# Tuning an antibody Fv against an alphaproteobacterial transcriptional regulator

The surface this Fv covers, on a transcriptional regulator from Alphaproteobacteria, includes an aspartate-bearing loop and helix, the end of a later helix, and the C-terminal tail.

Target sequence, possibly one domain of the protein: MLSGIQIKMARSALDWSLKDLADACGLSEKTIRRLESERMIQSTTVKTLTLVKSTLEAAGIEFLGTPDDRPGIRIGRPSSKCE

Starting Fv: VH: EVQLVQSGPELKKPGASVKVSCKASGYTFTSYNMNWVRQAPGQGLEWMGWISTVTGRPTYADDFKGRFVFSLDTSVSTAYLQISSLKAEDTAVYYCERGGTGENWGQGTLVTVSS VL: DIQVTQSPSSLSASVGDRVTITCITSTDNPLRFNWYQQKPGKVPKLLISGASTLQPGVPSRFSGSGSGTDFTLTISSLQPEDVATYYCLQGYGIRATFGQGTKVEIK

Predicted starting complex, target first:
Amino acid sequence: MLSGIQIKMARSALDWSLKDLADACGLSEKTIRRLESERMIQSTTVKTLTLVKSTLEAAGIEFLGTPDDRPGIRIGRPSSKCE
Amino acid sequence: EVQLVQSGPELKKPGASVKVSCKASGYTFTSYNMNWVRQAPGQGLEWMGWISTVTGRPTYADDFKGRFVFSLDTSVSTAYLQISSLKAEDTAVYYCERGGTGENWGQGTLVTVSS
Amino acid sequence: DIQVTQSPSSLSASVGDRVTITCITSTDNPLRFNWYQQKPGKVPKLLISGASTLQPGVPSRFSGSGSGTDFTLTISSLQPEDVATYYCLQGYGIRATFGQGTKVEIK
Repeated sequence: MLSGIQIKMARSALDWSLKDLADACGLSEKTIRRLESERMIQSTTVKTLTLVKSTLEAAGIEFLGTPDDRPGIRIGRPSSKCE
Repeated sequence: EVQLVQSGPELKKPGASVKVSCKASGYTFTSYNMNWVRQAPGQGLEWMGWISTVTGRPTYADDFKGRFVFSLDTSVSTAYLQISSLKAEDTAVYYCERGGTGENWGQGTLVTVSS
Repeated sequence: DIQVTQSPSSLSASVGDRVTITCITSTDNPLRFNWYQQKPGKVPKLLISGASTLQPGVPSRFSGSGSGTDFTLTISSLQPEDVATYYCLQGYGIRATFGQGTKVEIK
């Protein structure tokens, strides 16, 4: 589960605009803006959250913590691993 | 180990089409995007764009919007580059490169377009 | 798309010389900036990621730095095996652009 701030952190680390993330995901900017405003993203379908999360991970972001426990990111993912 | 194995060299006439494949192994295909890079003979590297292995949506650099199409077949962990209406200036080596850190490259596919 | 200006386009230096290659970008994003080495007939090899992070197995004579929009690859003591063409790559948004390349030769 992610918080909106974690999405915003990830997008900022990549230097992606709202439009960039929306285009990468095939979603609207309105959808991305709504997700980023939520402290705990539960109001969207699992599909939409999974899509945004996976898109940012495939671009090199690792998500850390949870909305209630030190929500954060790490820039970069381990190379050569399937986990 | 991570491997990207591309299809063999192609010799085509102007106006034809070509489809280059890039088969991935040694990792979860949908966890990393796929980049495409062109290198014309004696020239530098050109970043062509990428395709999301999560959504299948492509992003193209400005010079590659049009005749260049990225696609996927996730059932066989393969990315494709298709070039239509081939021109002589499309003669180049085409590389696939696994997104993320930029360290995993295919061996390249030479496409030669000649009358 | 942005322009990335790499200089020089070629250089010739002696073994042991300090070599400096520069890329000037239109964006200050070192986390999305890489250096690649391509030896003749070979695929490109990532040397440095994030402007300054040396990849495993890359000799310590290679180093990278960035200041604003100016990024530099330095070879502290050129060796014969360093004959190659070097490219920078700048990511920006969901896109990226290579520099034109710098061909490095001995002598």

Binder residues carry H: or L: for the heavy or light chain, and unprefixed residues belong to the target. Numbering is sequential along each chain, with no antibody scheme. All structures and outcomes here are computed predictions, not measurements. Each step starts from the best design so far, and only improvements carry forward.

## 1. H:Val54Leu/L:Arg32Tyr

H:Val54 in CDR-H2 rests against Ser54, while L:Arg32 in CDR-L1 hydrogen-bonds to the Leu14 backbone. After these substitutions, the binder shows a large loss in predicted affinity relative to the starting design.

No reliable pose emerges. Leucine may be too bulky, or tyrosine may fail to replace the arginine's bond, but the effects cannot be separated.

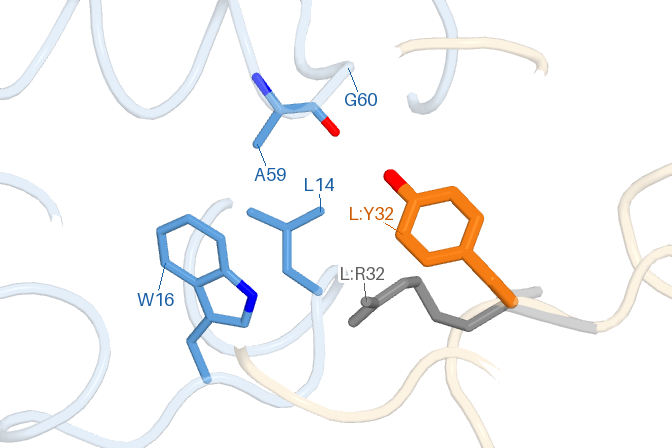
L:Arg32Tyr overlaid on the earlier pose near Leu14 and Trp16, with the old side chain gray, the new one orange and target residues blue. These views use one predicted model apiece and draw its polar contacts as dashes; some don't hold up in repeat predictions, and the text doesn't count them.

## 2. H:Trp50Val

H:Trp50 in CDR-H2 only grazes Ala24. There is reason to expect that valine here makes binding much weaker.

The variant cannot be placed with confidence. So light a contact hardly explains the loss, though the large ring may support the surrounding loops.

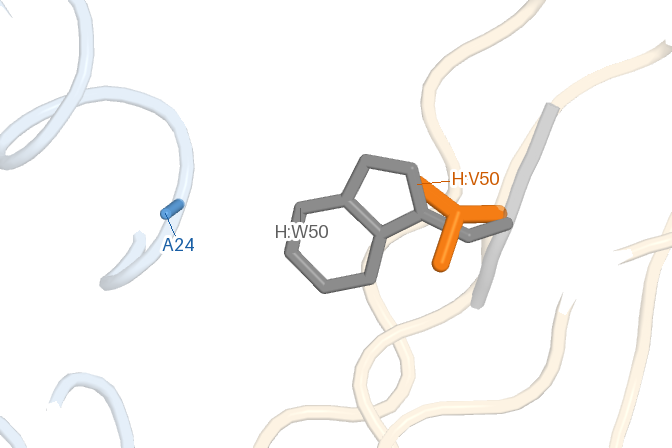
H:Trp50Val overlaid on the earlier pose beside Ala24.

## 3. L:Leu31Ile/L:Gly91Ser

L:Leu31 in CDR-L1 brushes Ala13 and Ile75, and L:Gly91 in CDR-L3 makes no lasting target contact. The variant is predicted to perform far worse than the starting design.

Its binding geometry is uncertain. Branching nearer the backbone or losing glycine's flexibility could each distort a loop.

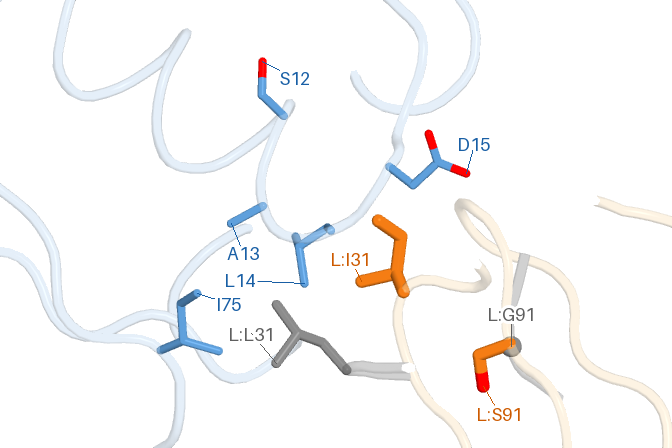
L:Leu31Ile/L:Gly91Ser overlaid on the earlier pose near Ala13, Leu14 and Ile75.

## 4. L:Tyr92Lys

L:Tyr92 in CDR-L3 has no consistent partner on the target. With lysine introduced, predicted affinity rises, and the substitution is kept.

The lysine just reaches Asp15. Attraction between opposite charges, which needs no tight packing, is a plausible reason.

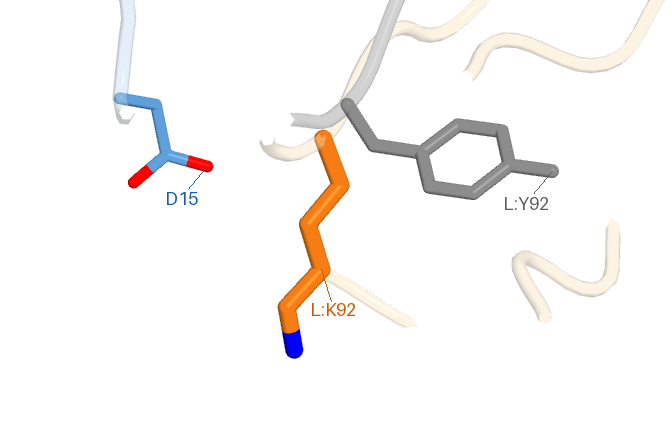
L:Tyr92Lys beside Asp15.

## 5. H:Thr55Ala

H:Thr55 in CDR-H2 lies against Cys25. Introduced into this binder, alanine is a neutral change for modelled binding, so threonine stays.

Alanine skims Ala24, Cys25 and Leu51, and H:Tyr32 loses its hydrogen bond to the Pro78 backbone. Neither that bond nor the threonine's packing seems essential.

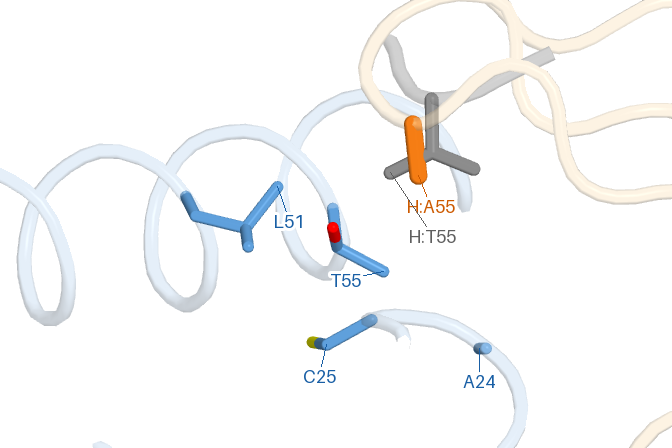
H:Thr55Ala near Ala24, Cys25 and Leu51.

## 6. H:Gly26Asp/L:Ile94Asp

H:Gly26 in CDR-H1 lightly touches Ser80 and Lys81, while L:Ile94 in CDR-L3 packs against Trp16 and Asp20. Under these substitutions, the modelled interface becomes much weaker.

H:Asp26 makes no stable contact, and L:Asp94 sits close to Asp20. Repulsion between those neighboring carboxylates is the likeliest cause, although neither substitution is tested alone.

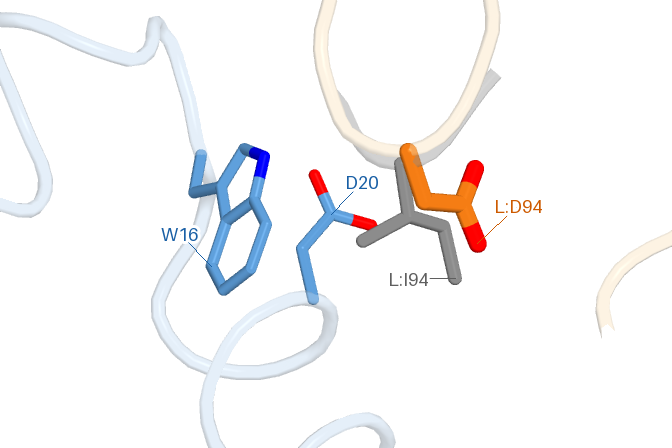
L:Ile94Asp with Trp16 and Asp20.

## 7. H:Asn33Phe/H:Trp50Ile

H:Asn33 in CDR-H1 rests on Ala58 and bonds to its backbone through both side chain and main chain. H:Trp50 now lies against Trp16. After both substitutions, the binder shows a loss in predicted affinity relative to the best design so far.

Phenylalanine keeps the main-chain bond and contacts Trp16, Thr55 and Ala58, but H:Ile50 has no steady partner. The H:Tyr32 bond to Pro78 and the L:Ile94 contact with Asp20 also go. Given step 2, removing tryptophan probably contributes.

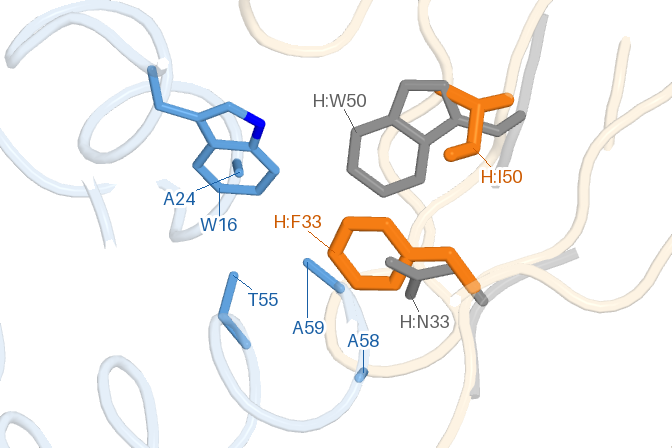
H:Asn33Phe/H:Trp50Ile near Trp16, Thr55 and Ala58.

## 8. H:Gly26Tyr

H:Gly26 sits at the rim, just within reach of Ser80 and Lys81. Tyrosine is expected to make binding neither stronger nor weaker, and glycine stays.

The ring finds no lasting contact, suggesting that this position matters little to recognition.

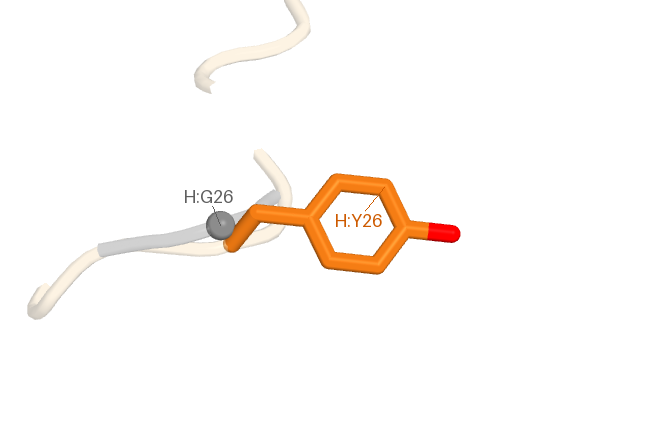
H:Gly26Tyr, with no target residue near enough to draw.

## 9. H:Ser31Ala/H:Asn33Ser

In CDR-H1, the H:Ser31 backbone bonds to Arg77, and H:Asn33 bonds to and packs against Ala58. The variant is predicted to perform worse than the best design so far.

These hydrogen bonds survive, but the packing on Ala58 disappears. That may account for the loss despite new contacts from H:Trp50 to Ala24 and H:Thr55 to Leu51, though H:Ala31 could share the blame.

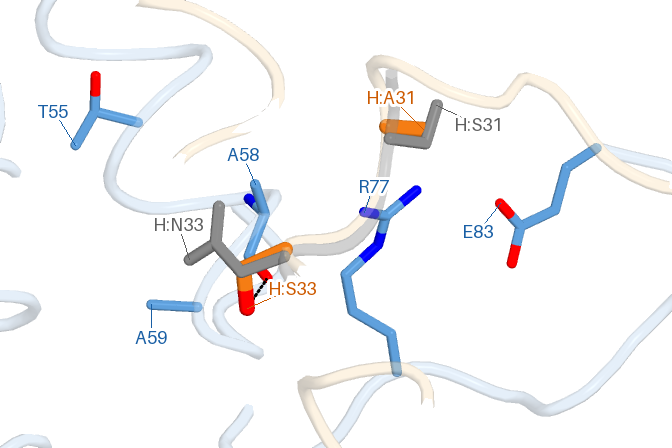
H:Ser31Ala/H:Asn33Ser near Ala58 and Arg77.

## 10. H:Thr55Leu

H:Thr55 contacts Cys25 with a short, branched side chain. With leucine introduced, predicted affinity falls.

Leucine reaches both Cys25 and Leu51, but H:Arg57 comes away from Gly26. Since alanine is tolerated, the extra bulk probably displaces the loop.

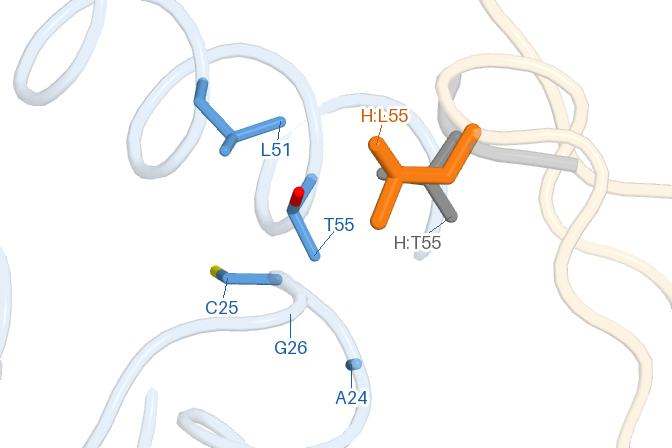
H:Thr55Leu near Cys25, Gly26 and Leu51.

## 11. L:Gly93Val

L:Gly93 in CDR-L3 uses its backbone to hydrogen-bond with Asp15 and Trp16. Valine here is a major setback for predicted binding.

It packs against Trp16 and Ala59, while L:Leu31 gains contact with Leu14 and L:Lys92 with Asp15. However, the glycine's bonds vanish, as does the L:Arg32 bond to Leu14. A side chain apparently blocks a close backbone approach, and added packing does not compensate.

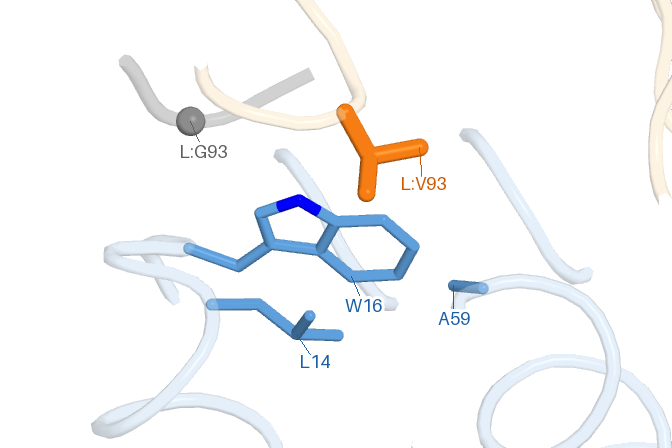
L:Gly93Val near Leu14, Trp16 and Ala59, with the old binder overlaid on the new pose.

## 12. H:Val54Asn/L:Asn29Tyr

H:Val54 rests against Ser54, and L:Asn29 in CDR-L1 touches and hydrogen-bonds to Asp15. Under this pair, the modelled interface becomes far weaker.

H:Asn54 bonds to Ser54 and Thr55. L:Tyr29 bonds to the Ser12 and Ala13 backbones and lies along Ala13 to Asp15, while L:Lys92 gains a salt bridge with Asp15. Against these gains, H:Asn33 loses its side-chain bond to Ala58. The contacts do not readily explain so large a drop.

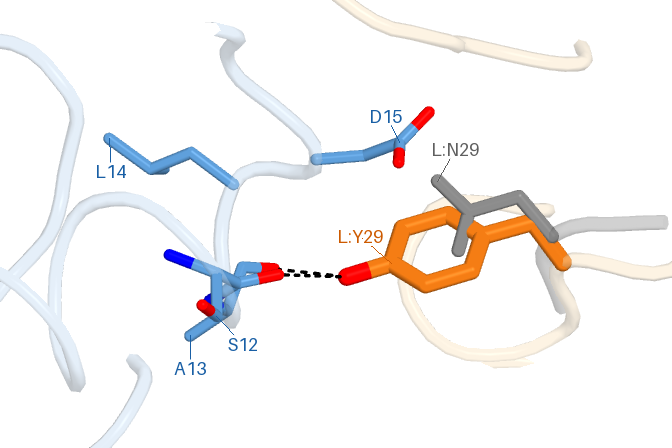
L:Asn29Tyr beside Ser12, Ala13, Leu14 and Asp15.

## 13. H:Val54Glu

This time H:Val54, the partner of Ser54, changes alone. After the substitution, the binder shows a large loss in predicted affinity.

Glutamate still meets Ser54, and L:Leu31 gains contact with Ala13. The H:Tyr32 bond to Pro78, the H:Asn33 side-chain bond to Ala58 and the H:Thr55 packing on Cys25 all go. With leucine and asparagine also appearing in much poorer variants, the site seems to prefer something both compact and nonpolar.

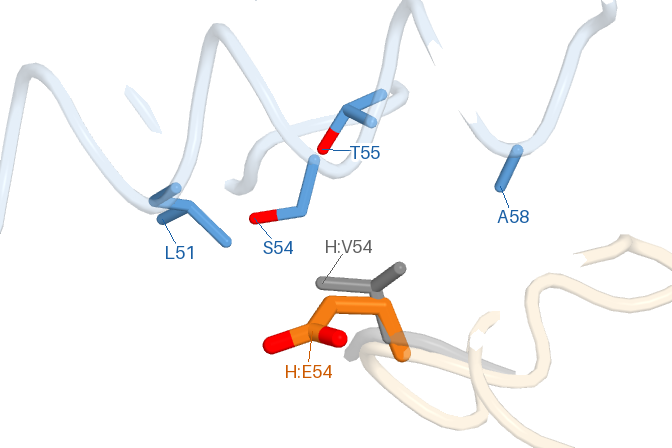
H:Val54Glu near Ser54, Thr55 and Ala58.

## 14. H:Asn33Met

H:Asn33 holds Ala58 through packing and hydrogen bonds. The methionine variant is predicted to perform on par with the best design so far, so asparagine stays.

Methionine keeps the main-chain bond and settles against Ala59. The side-chain bond thus looks replaceable, perhaps because new packing offsets it.

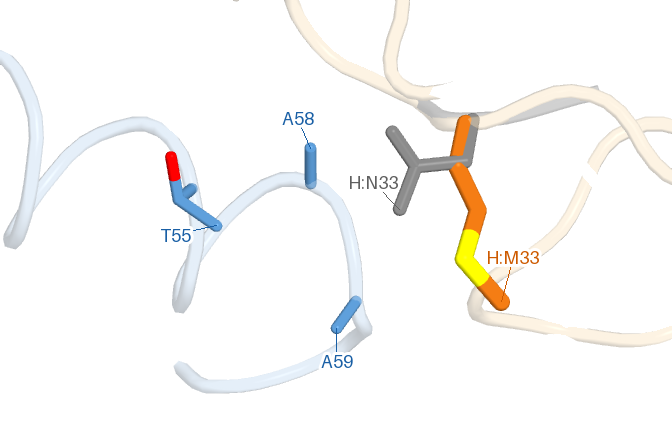
H:Asn33Met near Ala58 and Ala59.

## 15. H:Gly100Val

H:Gly100 in CDR-H3 makes only glancing contact with Ala58, Ala59 and Gly60. There is reason to expect that valine makes binding stronger, and it carries forward.

Valine packs against Ala59 and Gly60, and H:Thr55 gains contact with Leu51. The small hydrophobic side chain probably fills space left empty at the helix end.

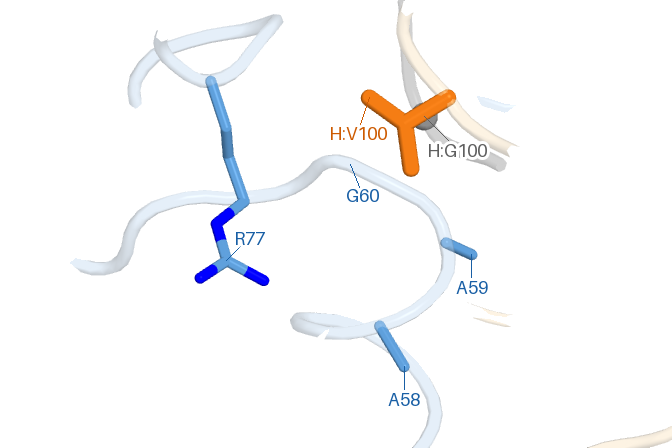
H:Gly100Val near Ala58, Ala59, Gly60 and Arg77.

## 16. L:Ile94Lys/L:Ala96Ser

In CDR-L3, L:Ile94 lies against Trp16 and Asp20, while L:Ala96 has no regular target contact. With both substitutions introduced, predicted affinity rises, and the pair is kept.

Lysine packs along Asp20 and forms a salt bridge with Asp23, whereas serine finds no steady partner. H:Arg57 also gains packing on Asp23, and H:Glu103 a bond to the Ser80 backbone. Charge complementarity would fit both this result and step 6, but the lysine's share is not isolated.

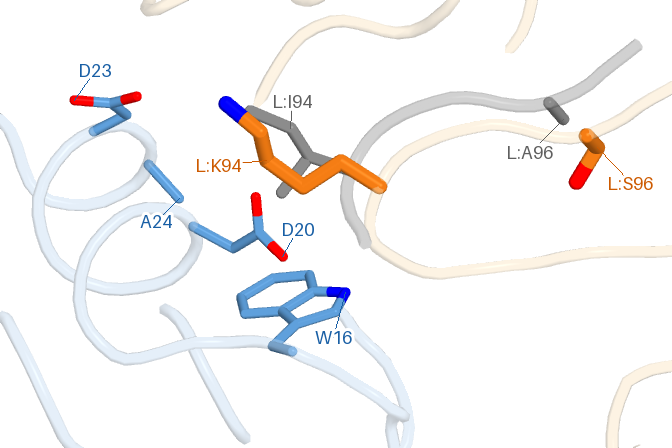
L:Ile94Lys/L:Ala96Ser near Trp16, Asp20 and Asp23.

## What this target wants from a binder

The best design overall carries H:Gly100Val/L:Tyr92Lys/L:Ile94Lys/L:Ala96Ser. It is predicted to bind far better than the starting Fv, with a confidently modelled interface.

Final Fv: VH: EVQLVQSGPELKKPGASVKVSCKASGYTFTSYNMNWVRQAPGQGLEWMGWISTVTGRPTYADDFKGRFVFSLDTSVSTAYLQISSLKAEDTAVYYCERGVTGENWGQGTLVTVSS VL: DIQVTQSPSSLSASVGDRVTITCITSTDNPLRFNWYQQKPGKVPKLLISGASTLQPGVPSRFSGSGSGTDFTLTISSLQPEDVATYYCLQGKGKRSTFGQGTKVEIK

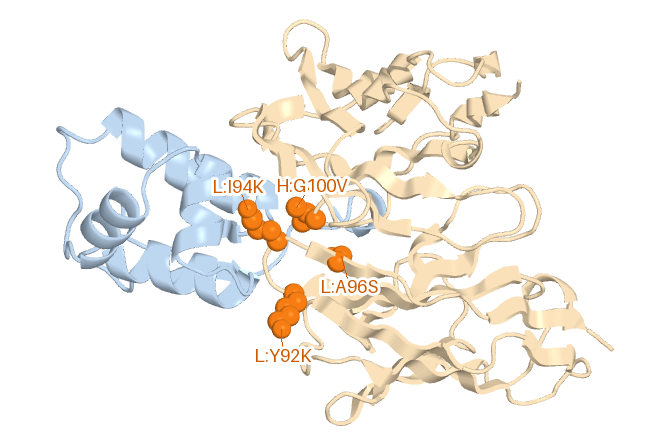
The final complex, with the target pale blue, the binder pale orange and side chains that differ from the start as orange spheres.

The predictions favor hydrogen bonds to the target's backbone, with L:Arg32 at Leu14, L:Gly93 at Asp15, H:Arg57 at Asp23 and H:Asn33 at Ala58. H:Ser31, H:Tyr32, H:Glu103 and L:Pro56 hold the tail from Arg77 onward.

Around these anchors, they favor lysines at L:92 and L:94 facing the aspartates, compact valines at H:54 and H:100, tryptophan at H:50 and glycine at L:93. Asparagine or methionine suits H:33, and threonine or alanine suits H:55. They argue against negative charge at H:54 and probably L:94, extra bulk at H:55 or L:93, and shrinking H:Trp50.